# Designing a nanobody against a Brevundimonas DUF559 protein

The target is a DUF559 domain-containing protein from Brevundimonas.

Target sequence: MPDGISYTRAKAMRRVMTPPEARLWACLRGSRFRNLKYRRQHPVGPYILDFYCAAARLGVEIDGMGHASDEQAAHDRRRTAWLGGQGIKVIRLRAEDVRTELDGVLTFIGEAVRARLRD

Starting nanobody, numbered sequentially along the chain: QVQLVESGGGLVQAGGSLRLSCAVSGRLFGLYLTGWFRQAPGKEREFVAGIDGSGRSAYVADSAKGRFTISRDNAKNSVYLQMDSLKPEDTALYYCAARAEYTGESRPSESEVAYWGQGTQVTVSS

Predicted starting complex, target first:
Amino acid sequence: MPDGISYTRAKAMRRVMTPPEARLWACLRGSRFRNLKYRRQHPVGPYILDFYCAAARLGVEIDGMGHASDEQAAHDRRRTAWLGGQGIKVIRLRAEDVRTELDGVLTFIGEAVRARLRD
Amino acid sequence: QVQLVESGGGLVQAGGSLRLSCAVSGRLFGLYLTGWFRQAPGKEREFVAGIDGSGRSAYVADSAKGRFTISRDNAKNSVYLQMDSLKPEDTALYYCAARAEYTGESRPSESEVAYWGQGTQVTVSS
């Protein structure tokens, strides 16, 4: 972790959700989805996950529009490697899919959680 | 729910070619890592080839490298295995398989598969 104060500040300064994030969170919060607890904007080490299911050690991220630069790609690889070292896997969803295919997105998340829970 | 239906299996002479198809029913097909496993009589099921949701990253087992090509058509919700230079040891029941694609993952293990097809038989005569 970069430092404890930085972690606390990041949590306190948690950004306002985008419309697709808010739409998905409305379905996940309060253990509404398959009786599993999800957390929003969950800090893990130096990173923050859009959504996190601790029971499944699964992060869920919603990607917006954007073109990956070399810097962004390198950052993403470091982040993925670090999370993998913690036993955390991440699925990435497109904002468009959350907007237009929400039922399918929820089914997909449930499948990923089930696979992570094994048995 | 996702359903996988394989086709294109059959009997072929050694040195010949076959093209297997896997039709995937379900939404968000592009989010799945999809591929092929095979099981020969008396052997454990083994990975053959896989392709990520974008179709840009493909993974082929060493036993099939240079002979098999996997491809993906997201418009048709289908994955294809082109098998060239077939050998009798390629004889097996071939299964289409799919699971959620995790960021940074390169190839699936059998234990991570969420959906299996029923399999299509490939028999290569000498």
């Amino acid at each position: 972790m970069p430092d404890g104060i930085s972690y606390t500040r990041a949590k306190a300064m948690r950004r306002v959700m985008t419309p697709p994030e808010a739409r998905l969170w409305a379905c996940l919060r309060g253990s509404r989805f398959r009786n599993l607890k999800y957390r929003r904007q969950h800090p893990v080490g130096p990173y923050i996950l859009d959504f996190y299911c601790a029971a499944a050690r699964l992060g869920v991220e919603i990607d917006g529009m954007g073109h990956a630069s070399d810097e962004q790609a390198a950052h993403d690889r470091r982040r993925t490697a670090w999370l993998g070292g913690q036993g955390i896997k991440v699925i990435r969803l497109r904002a468009e899919d959350v907007r237009t295919e929400l039922d399918g997105v929820l089914t997909f998340i449930g499948e990923a959680v089930r696979a992570r829970l094994r048995d | 729910q996702v359903q996988l239906v394989e086709s294109g299996g059959g009997l072929v002479q050694a040195g010949g070619s076959l093209r297997l198809s896997c039709a995937v029913s379900g939404r968000l097909f592009g989010l799945y890592l999809t591929g092929w496993f095979r099981q020969a009589p008396g052997k454990e099921r083994e990975f053959v080839a896989g392709i990520d949701g974008s179709g840009r990253s493909a993974y082929v087992a060493d036993s099939a490298k240079g002979r098999f090509t996997i491809s993906r058509d997201n418009a048709k919700n289908s994955v294809y295995l082109q098998m060239d230079s077939l050998k009798p040891e390629d004889t097996a029941l071939y299964y289409c398989a799919a699971r959620a694609e995790y960021t940074g993952e390169s190839r699936p293990s059998e234990s991570e598969v969420a959906y299996w097809g029923q399999g299509t038989q490939v028999t290569v005569s000498s």

Every structure and outcome here comes from a model's prediction, and none from an experiment.

## L31T/Y102L/E105R

How does the starting design, our first reference, respond to L31T in CDR1 with Y102L/E105R in CDR3?

Result: Predicted affinity falls sharply. In the reference, L31 rests on target F108, Y102 lies against target L58, K89 and I91, and E105 forms a salt bridge with K89. The mutant cannot be placed reliably. Lost hydrophobic surface and a positive charge facing the lysine are both plausible causes.

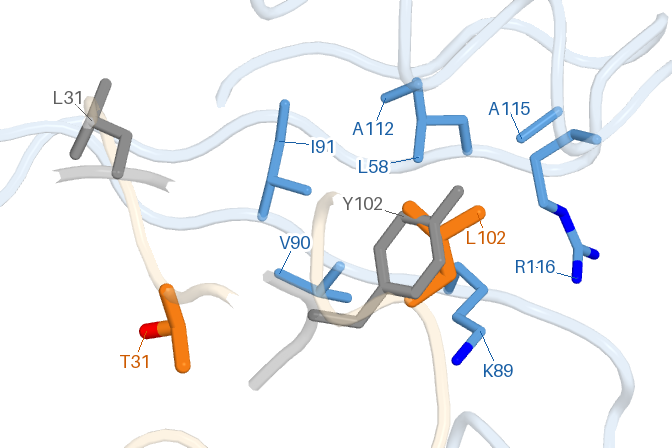
Y102L and L31T near target L58, K89 and I91, with old side chains gray, new ones orange and target residues blue. Dashes in these pictures mark polar contacts in a single prediction; some don't hold up in repeat predictions, and the text doesn't count them.

## L28G/L31V/E101T

What happens with L28G/L31V in CDR1 and E101T in CDR3?

Result: The modelled interface deteriorates badly. L28 normally nestles among target D97, E101, G104 and V105, while the binder's own E101 only grazes the target. No dependable binding position emerges, perhaps because trimming both leucines removes much of CDR1's nonpolar grip.

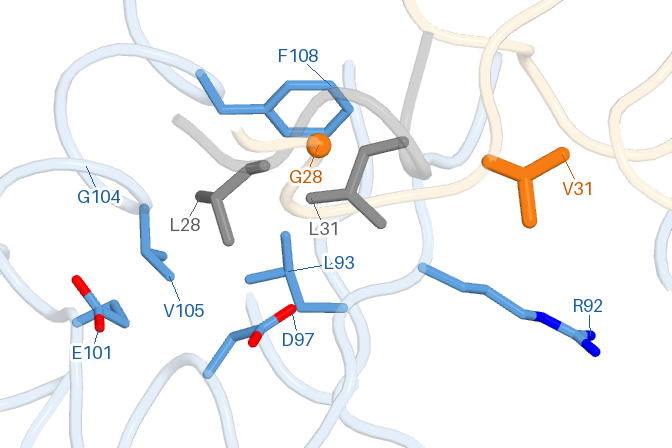
L28G and L31V near target D97, E101, G104, V105 and F108.

## Y102V/E112Y

What if CDR3 gives up one tyrosine and gains another through Y102V/E112Y?

Result: The mutant is far less likely to bind, by the model. V102 leaves target L58, K89 and I91 and just brushes A115. Y112 trades a salt bridge with target K89 for contact with A115 and R118 and a hydrogen bond to D119. The binder sits differently, possibly because valine cannot fill the ring's place.

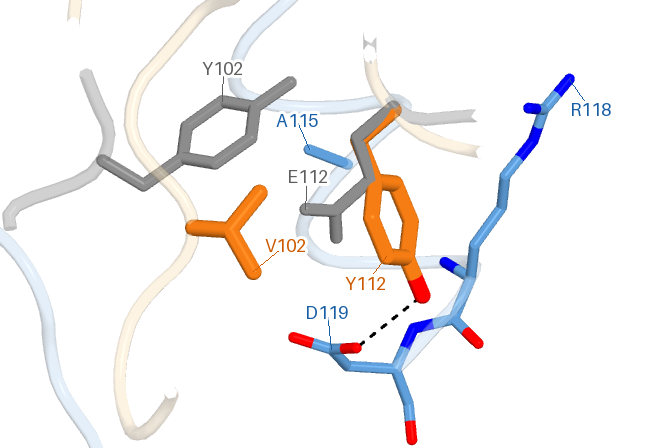
Y102V and E112Y near target A115, R118 and D119, with the old binder overlaid on the new pose.

## L28W/E101Y

How do two aromatic side chains, L28W/E101Y, fare?

Result: The pair is predicted to impair binding. W28 keeps no lasting contact where leucine met target D97, E101, G104 and V105. Y101, like the glutamate before it, only skims target V90, I91 and F108. The likelier problem is that tryptophan fits the leucine's site poorly.

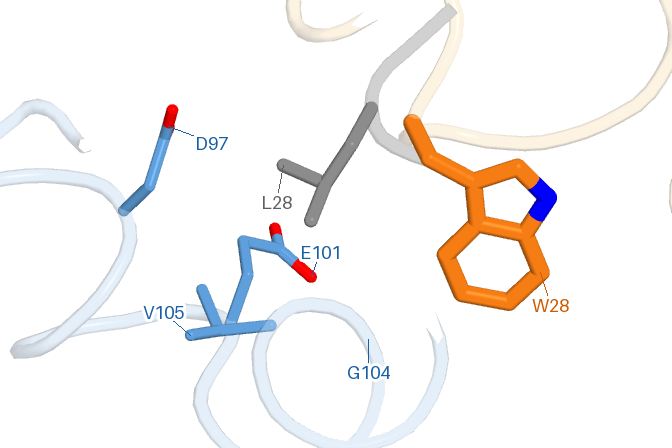
L28W near target D97, E101, G104 and V105.

## L28E/Y115H

What follows from L28E in CDR1 with Y115H in CDR3?

Result: Predicted affinity falls. E28 makes a backbone hydrogen bond to target R94 but abandons the leucine's site, where target D97 and E101 may repel it. H115 keeps the hydrogen bond to target E111 without the tyrosine's packing. Either loss could contribute.

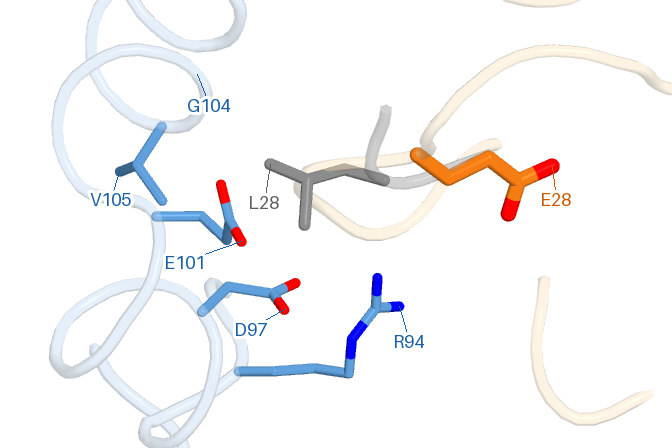
L28E near target R94, D97, E101, G104 and V105.

## Y32Q/Y102S

What do polar side chains do in place of two tyrosines, as in Y32Q/Y102S?

Result: The modelled interface deteriorates severely, and the binder's position becomes uncertain. In the reference, Y32 leans on target F108 and hydrogen-bonds to E111, while Y102 covers target L58, K89 and I91. Glutamine and serine can form hydrogen bonds, but probably cannot replace the broad faces of the rings.

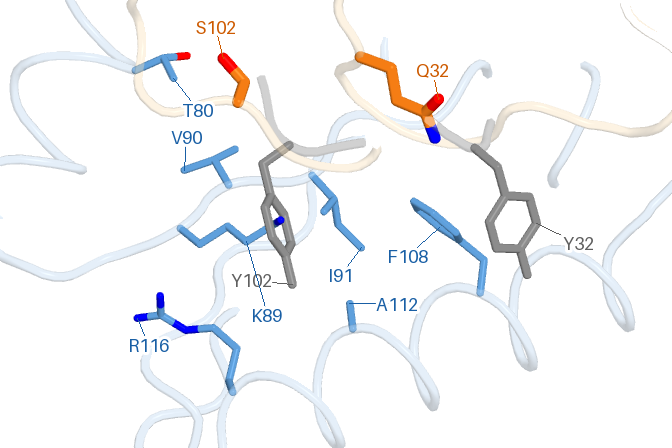
Y102S and Y32Q near target K89, I91 and F108.

## T103V

What is the effect of T103V, which swaps a hydroxyl for a methyl in CDR3?

Result: This change is predicted to improve binding. Threonine's extra hydrogen bond to the backbone of target V90 disappears, but the backbone-to-backbone bond survives. Valine packs against target D76, V90 and R92, and its backbone hydrogen-bonds to T80. Binder E112 also gains a salt bridge with target R116. A nonpolar branch apparently suits the edge of this target strand. The mutant becomes the reference.

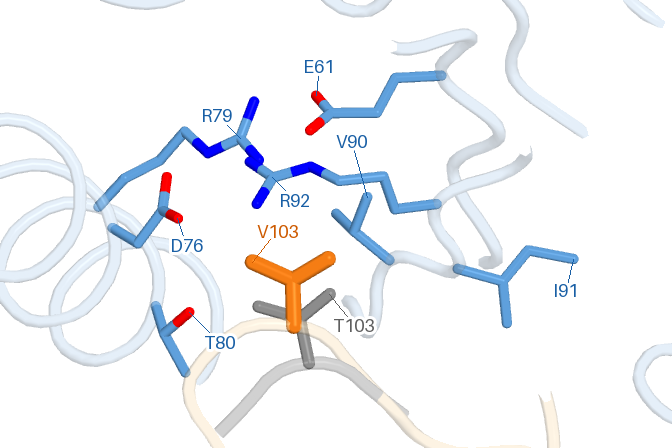
T103V near target D76, T80, V90 and R92.

## L28Y

With V103 in place, what does L28Y do on its own?

Result: Predicted affinity drops. Tyrosine touches target E101, D103 and G104 but loses D97 and V105, and binder Y32 loses its hydrogen bond to target E111. This isolated change suggests that the site fits leucine's compact branch better than a ring.

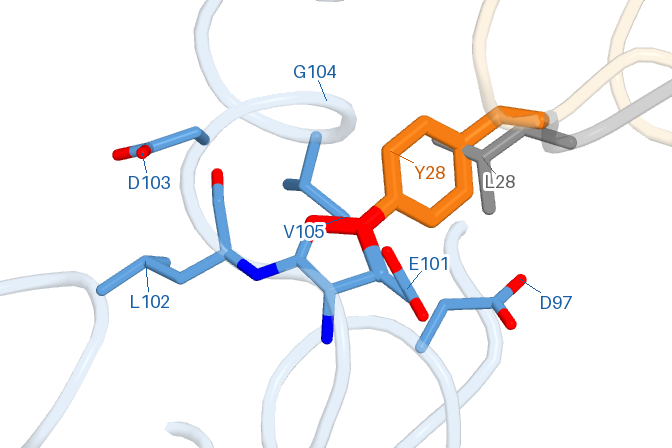
L28Y near target D97, E101, D103, G104 and V105.

## R27Y/Y32L/Y115N

How does the reference take R27Y/Y32L in CDR1 together with Y115N?

Result: Predicted affinity holds about steady. Y27 exchanges arginine's salt bridge with target E101 for packing on F108 and E111. L32 still touches target F108 but cannot hydrogen-bond to E111, while N115 keeps only its hydrogen bond there. Binder L28 now reaches target F108 and V103 reaches I91, but binder E112 loses its bridge to target K89. Gains and losses seem to cancel, and the reference stays.

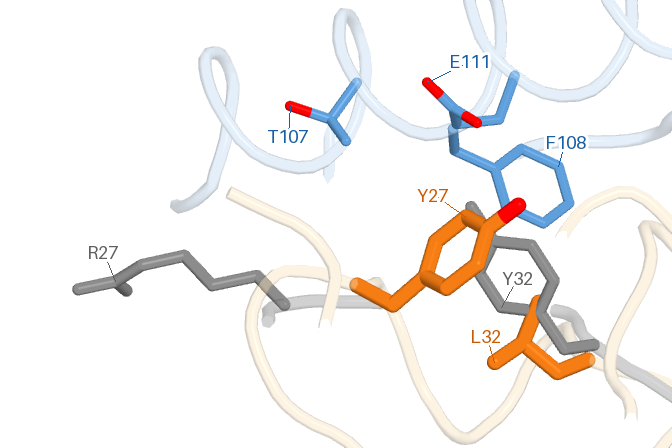
R27Y and Y32L near target T107, F108 and E111, with the old binder overlaid on the new pose.

## G30H/E105D/E112Y

What comes of G30H in CDR1 with E105D/E112Y in CDR3?

Result: The modelled interface improves. Where glycine made no stable contact, H30 rests on target R94 and hydrogen-bonds to D97. The shorter D105 preserves the salt bridge with target K89. Y112 gives up bridges to target K89 and R116, but removes a negative charge near D119, hydrogen-bonding to it and packing on A115. Binder A100 and Y102 also reach target A112.

The credit cannot be divided, although the result suggests that E112Y was not the main problem in Y102V/E112Y. All three changes enter the reference.

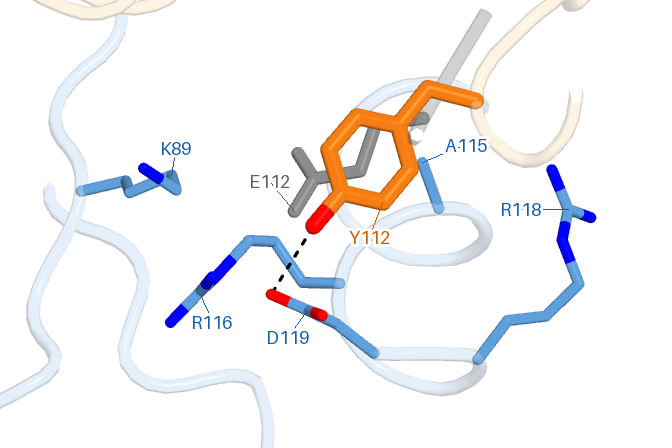
E112Y near target K89, A115, R116 and D119.

## H30W/Y115N

Where does H30W/Y115N take the new reference?

Result: This mutant is less likely to bind, by the model. W30 keeps histidine's contacts with target R94 and D97, but N115 hardly reaches target E111. The D105 bridge to target K89 and the Y112 hydrogen bond to target D119 also vanish. Y115N appeared earlier in a neutral mutant, so its effect may depend on context, or tryptophan may be shifting the binder.

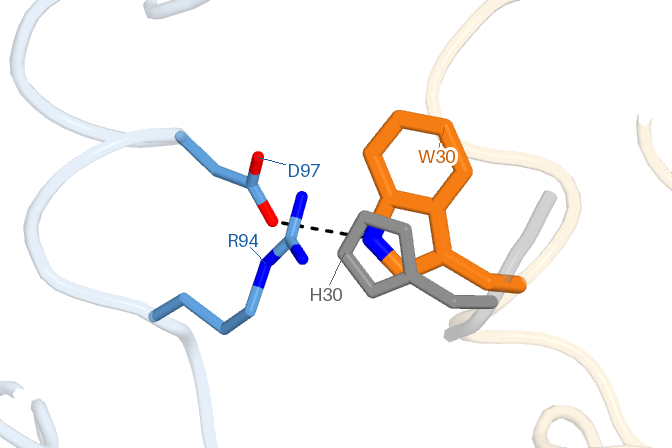
H30W near target R94 and D97.

## Y102E/S111R

What happens when Y102E/S111R adds two charges to CDR3?

Result: The changes are predicted to impair binding. Tyrosine spanned target L58, K89, I91, A112 and R116, whereas E102 touches only K89. R111 replaces serine's backbone hydrogen bond to target R118 with a close approach of like charges, and binder D105 loses its salt bridge. Lost packing and repulsion probably both count.

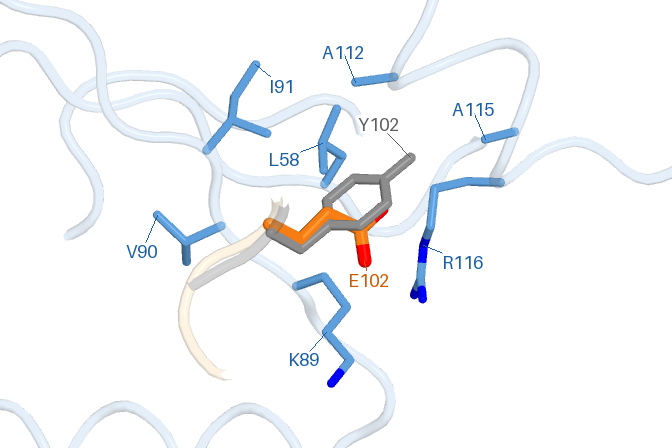
Y102E near target L58, K89, I91, A112 and R116.

## Y102F/S106T

What about Y102F/S106T, two conservative changes in CDR3?

Result: Predicted affinity rises. F102 loses the hydrogen bond to the backbone of target A112, but keeps the ring's packing and adds target A115. Position 106 makes no persistent contact as either residue, and binder R107 comes near the like-charged target K89. A fully nonpolar ring may suit this site better, although T106 could help indirectly. Both changes join the reference.

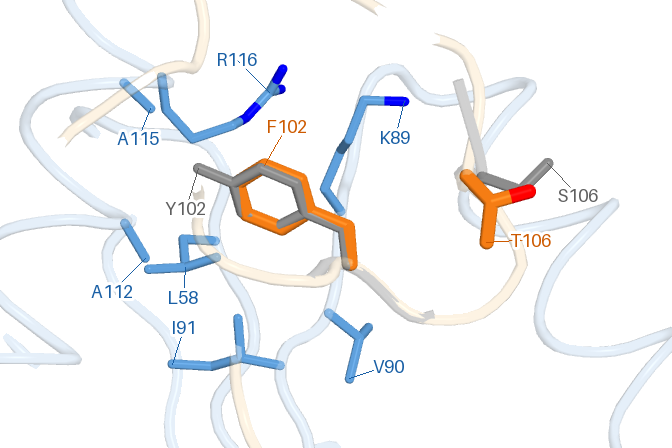
Y102F and S106T, with target L58, K89, I91, A112, A115 and R116.

## E101N

What does removing a CDR3 charge with E101N do?

Result: Predicted affinity is essentially unchanged. Asparagine, like glutamate, only grazes target V90, I91 and F108, so the charge seems to matter little. Binder R107 and Y112 both draw away from target K89. The reference keeps E101.

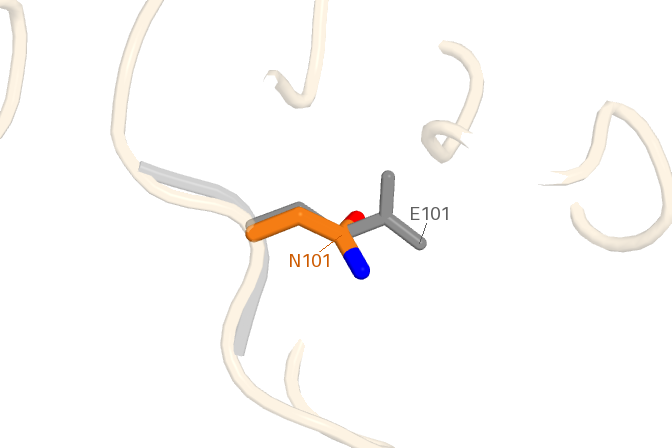
E101N, with no target residue close enough to be drawn.

## P108I

How does the design respond when P108I replaces a CDR3 proline?

Result: The modelled interface deteriorates. Neither residue holds a contact with the target, so direct interactions do not explain this. Binder R107 and Y112 leave target K89, as in the neutral E101N, and A114 leaves target E111. Proline restricts the backbone and may help shape the loop.

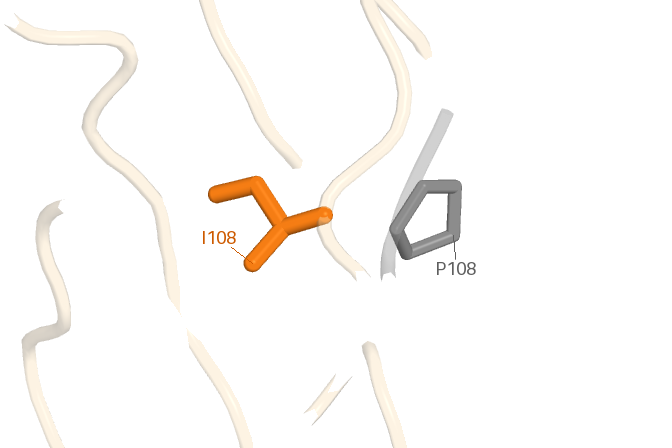
P108I, with no target residue close enough to be drawn.

## R56T/P108I

And what if P108I is paired with R56T in CDR2?

Result: Predicted affinity again falls. Neither position engages the target steadily, before or after, and binder R107 and Y112 again leave target K89. Losing the proline could account for the decline, leaving the effect of R56T unknown.

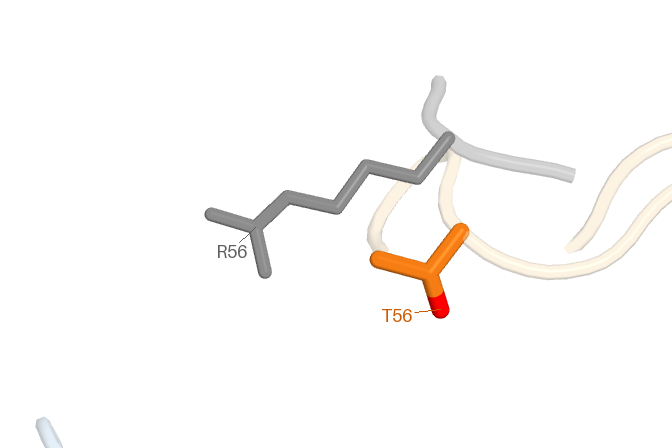
R56T, with no target residue close enough to be drawn.

## The final design

The best design overall is the reference established by Y102F/S106T. It carries G30H/Y102F/T103V/E105D/S106T/E112Y, has a confidently modelled interface, and is predicted to bind far better than the start.

Final sequence: QVQLVESGGGLVQAGGSLRLSCAVSGRLFHLYLTGWFRQAPGKEREFVAGIDGSGRSAYVADSAKGRFTISRDNAKNSVYLQMDSLKPEDTALYYCAARAEFVGDTRPSESYVAYWGQGTQVTVSS

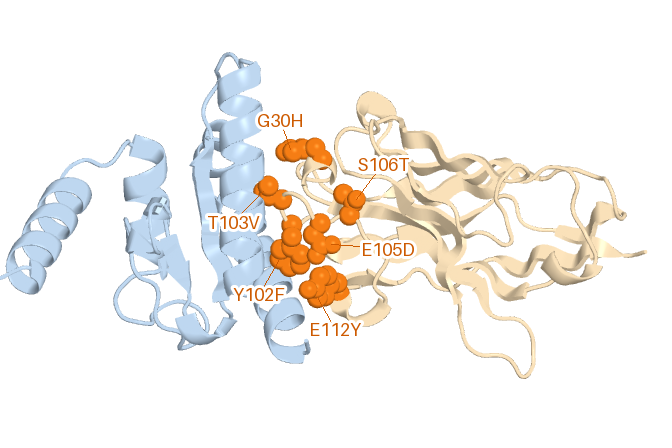
The whole final complex, with the target pale blue, the binder pale orange and side chains that differ from the start as orange spheres.

## What this target wants

In CDR3, the predictions favor an aromatic ring at binder position 102, preferably phenylalanine, between target L58, K89 and I91 on the strands and A112, A115 and R116 on the helix. They favor valine at 103, its backbone paired with target V90. The best design also has an acid at 105 facing target K89, and tyrosines at 112 and 115 hydrogen-bonding to target D119 and E111.

In CDR1, they favor leucine at 28 beside target G104 and V105, and hydrophobic side chains at 31 and 32 against target F108. Histidine at 30 reaches target R94 and D97, though it was only introduced alongside other changes. Binder positions 27 and 101 appear more tolerant.

The predictions argue against small or charged residues at 102, and against glycine, an acid or a bulky ring at 28. They also discourage arginine at 105 or 111, near target K89 and R118, though most of this evidence comes from combined changes. Finally, they favor keeping binder P108, even though it makes no lasting contact with the target.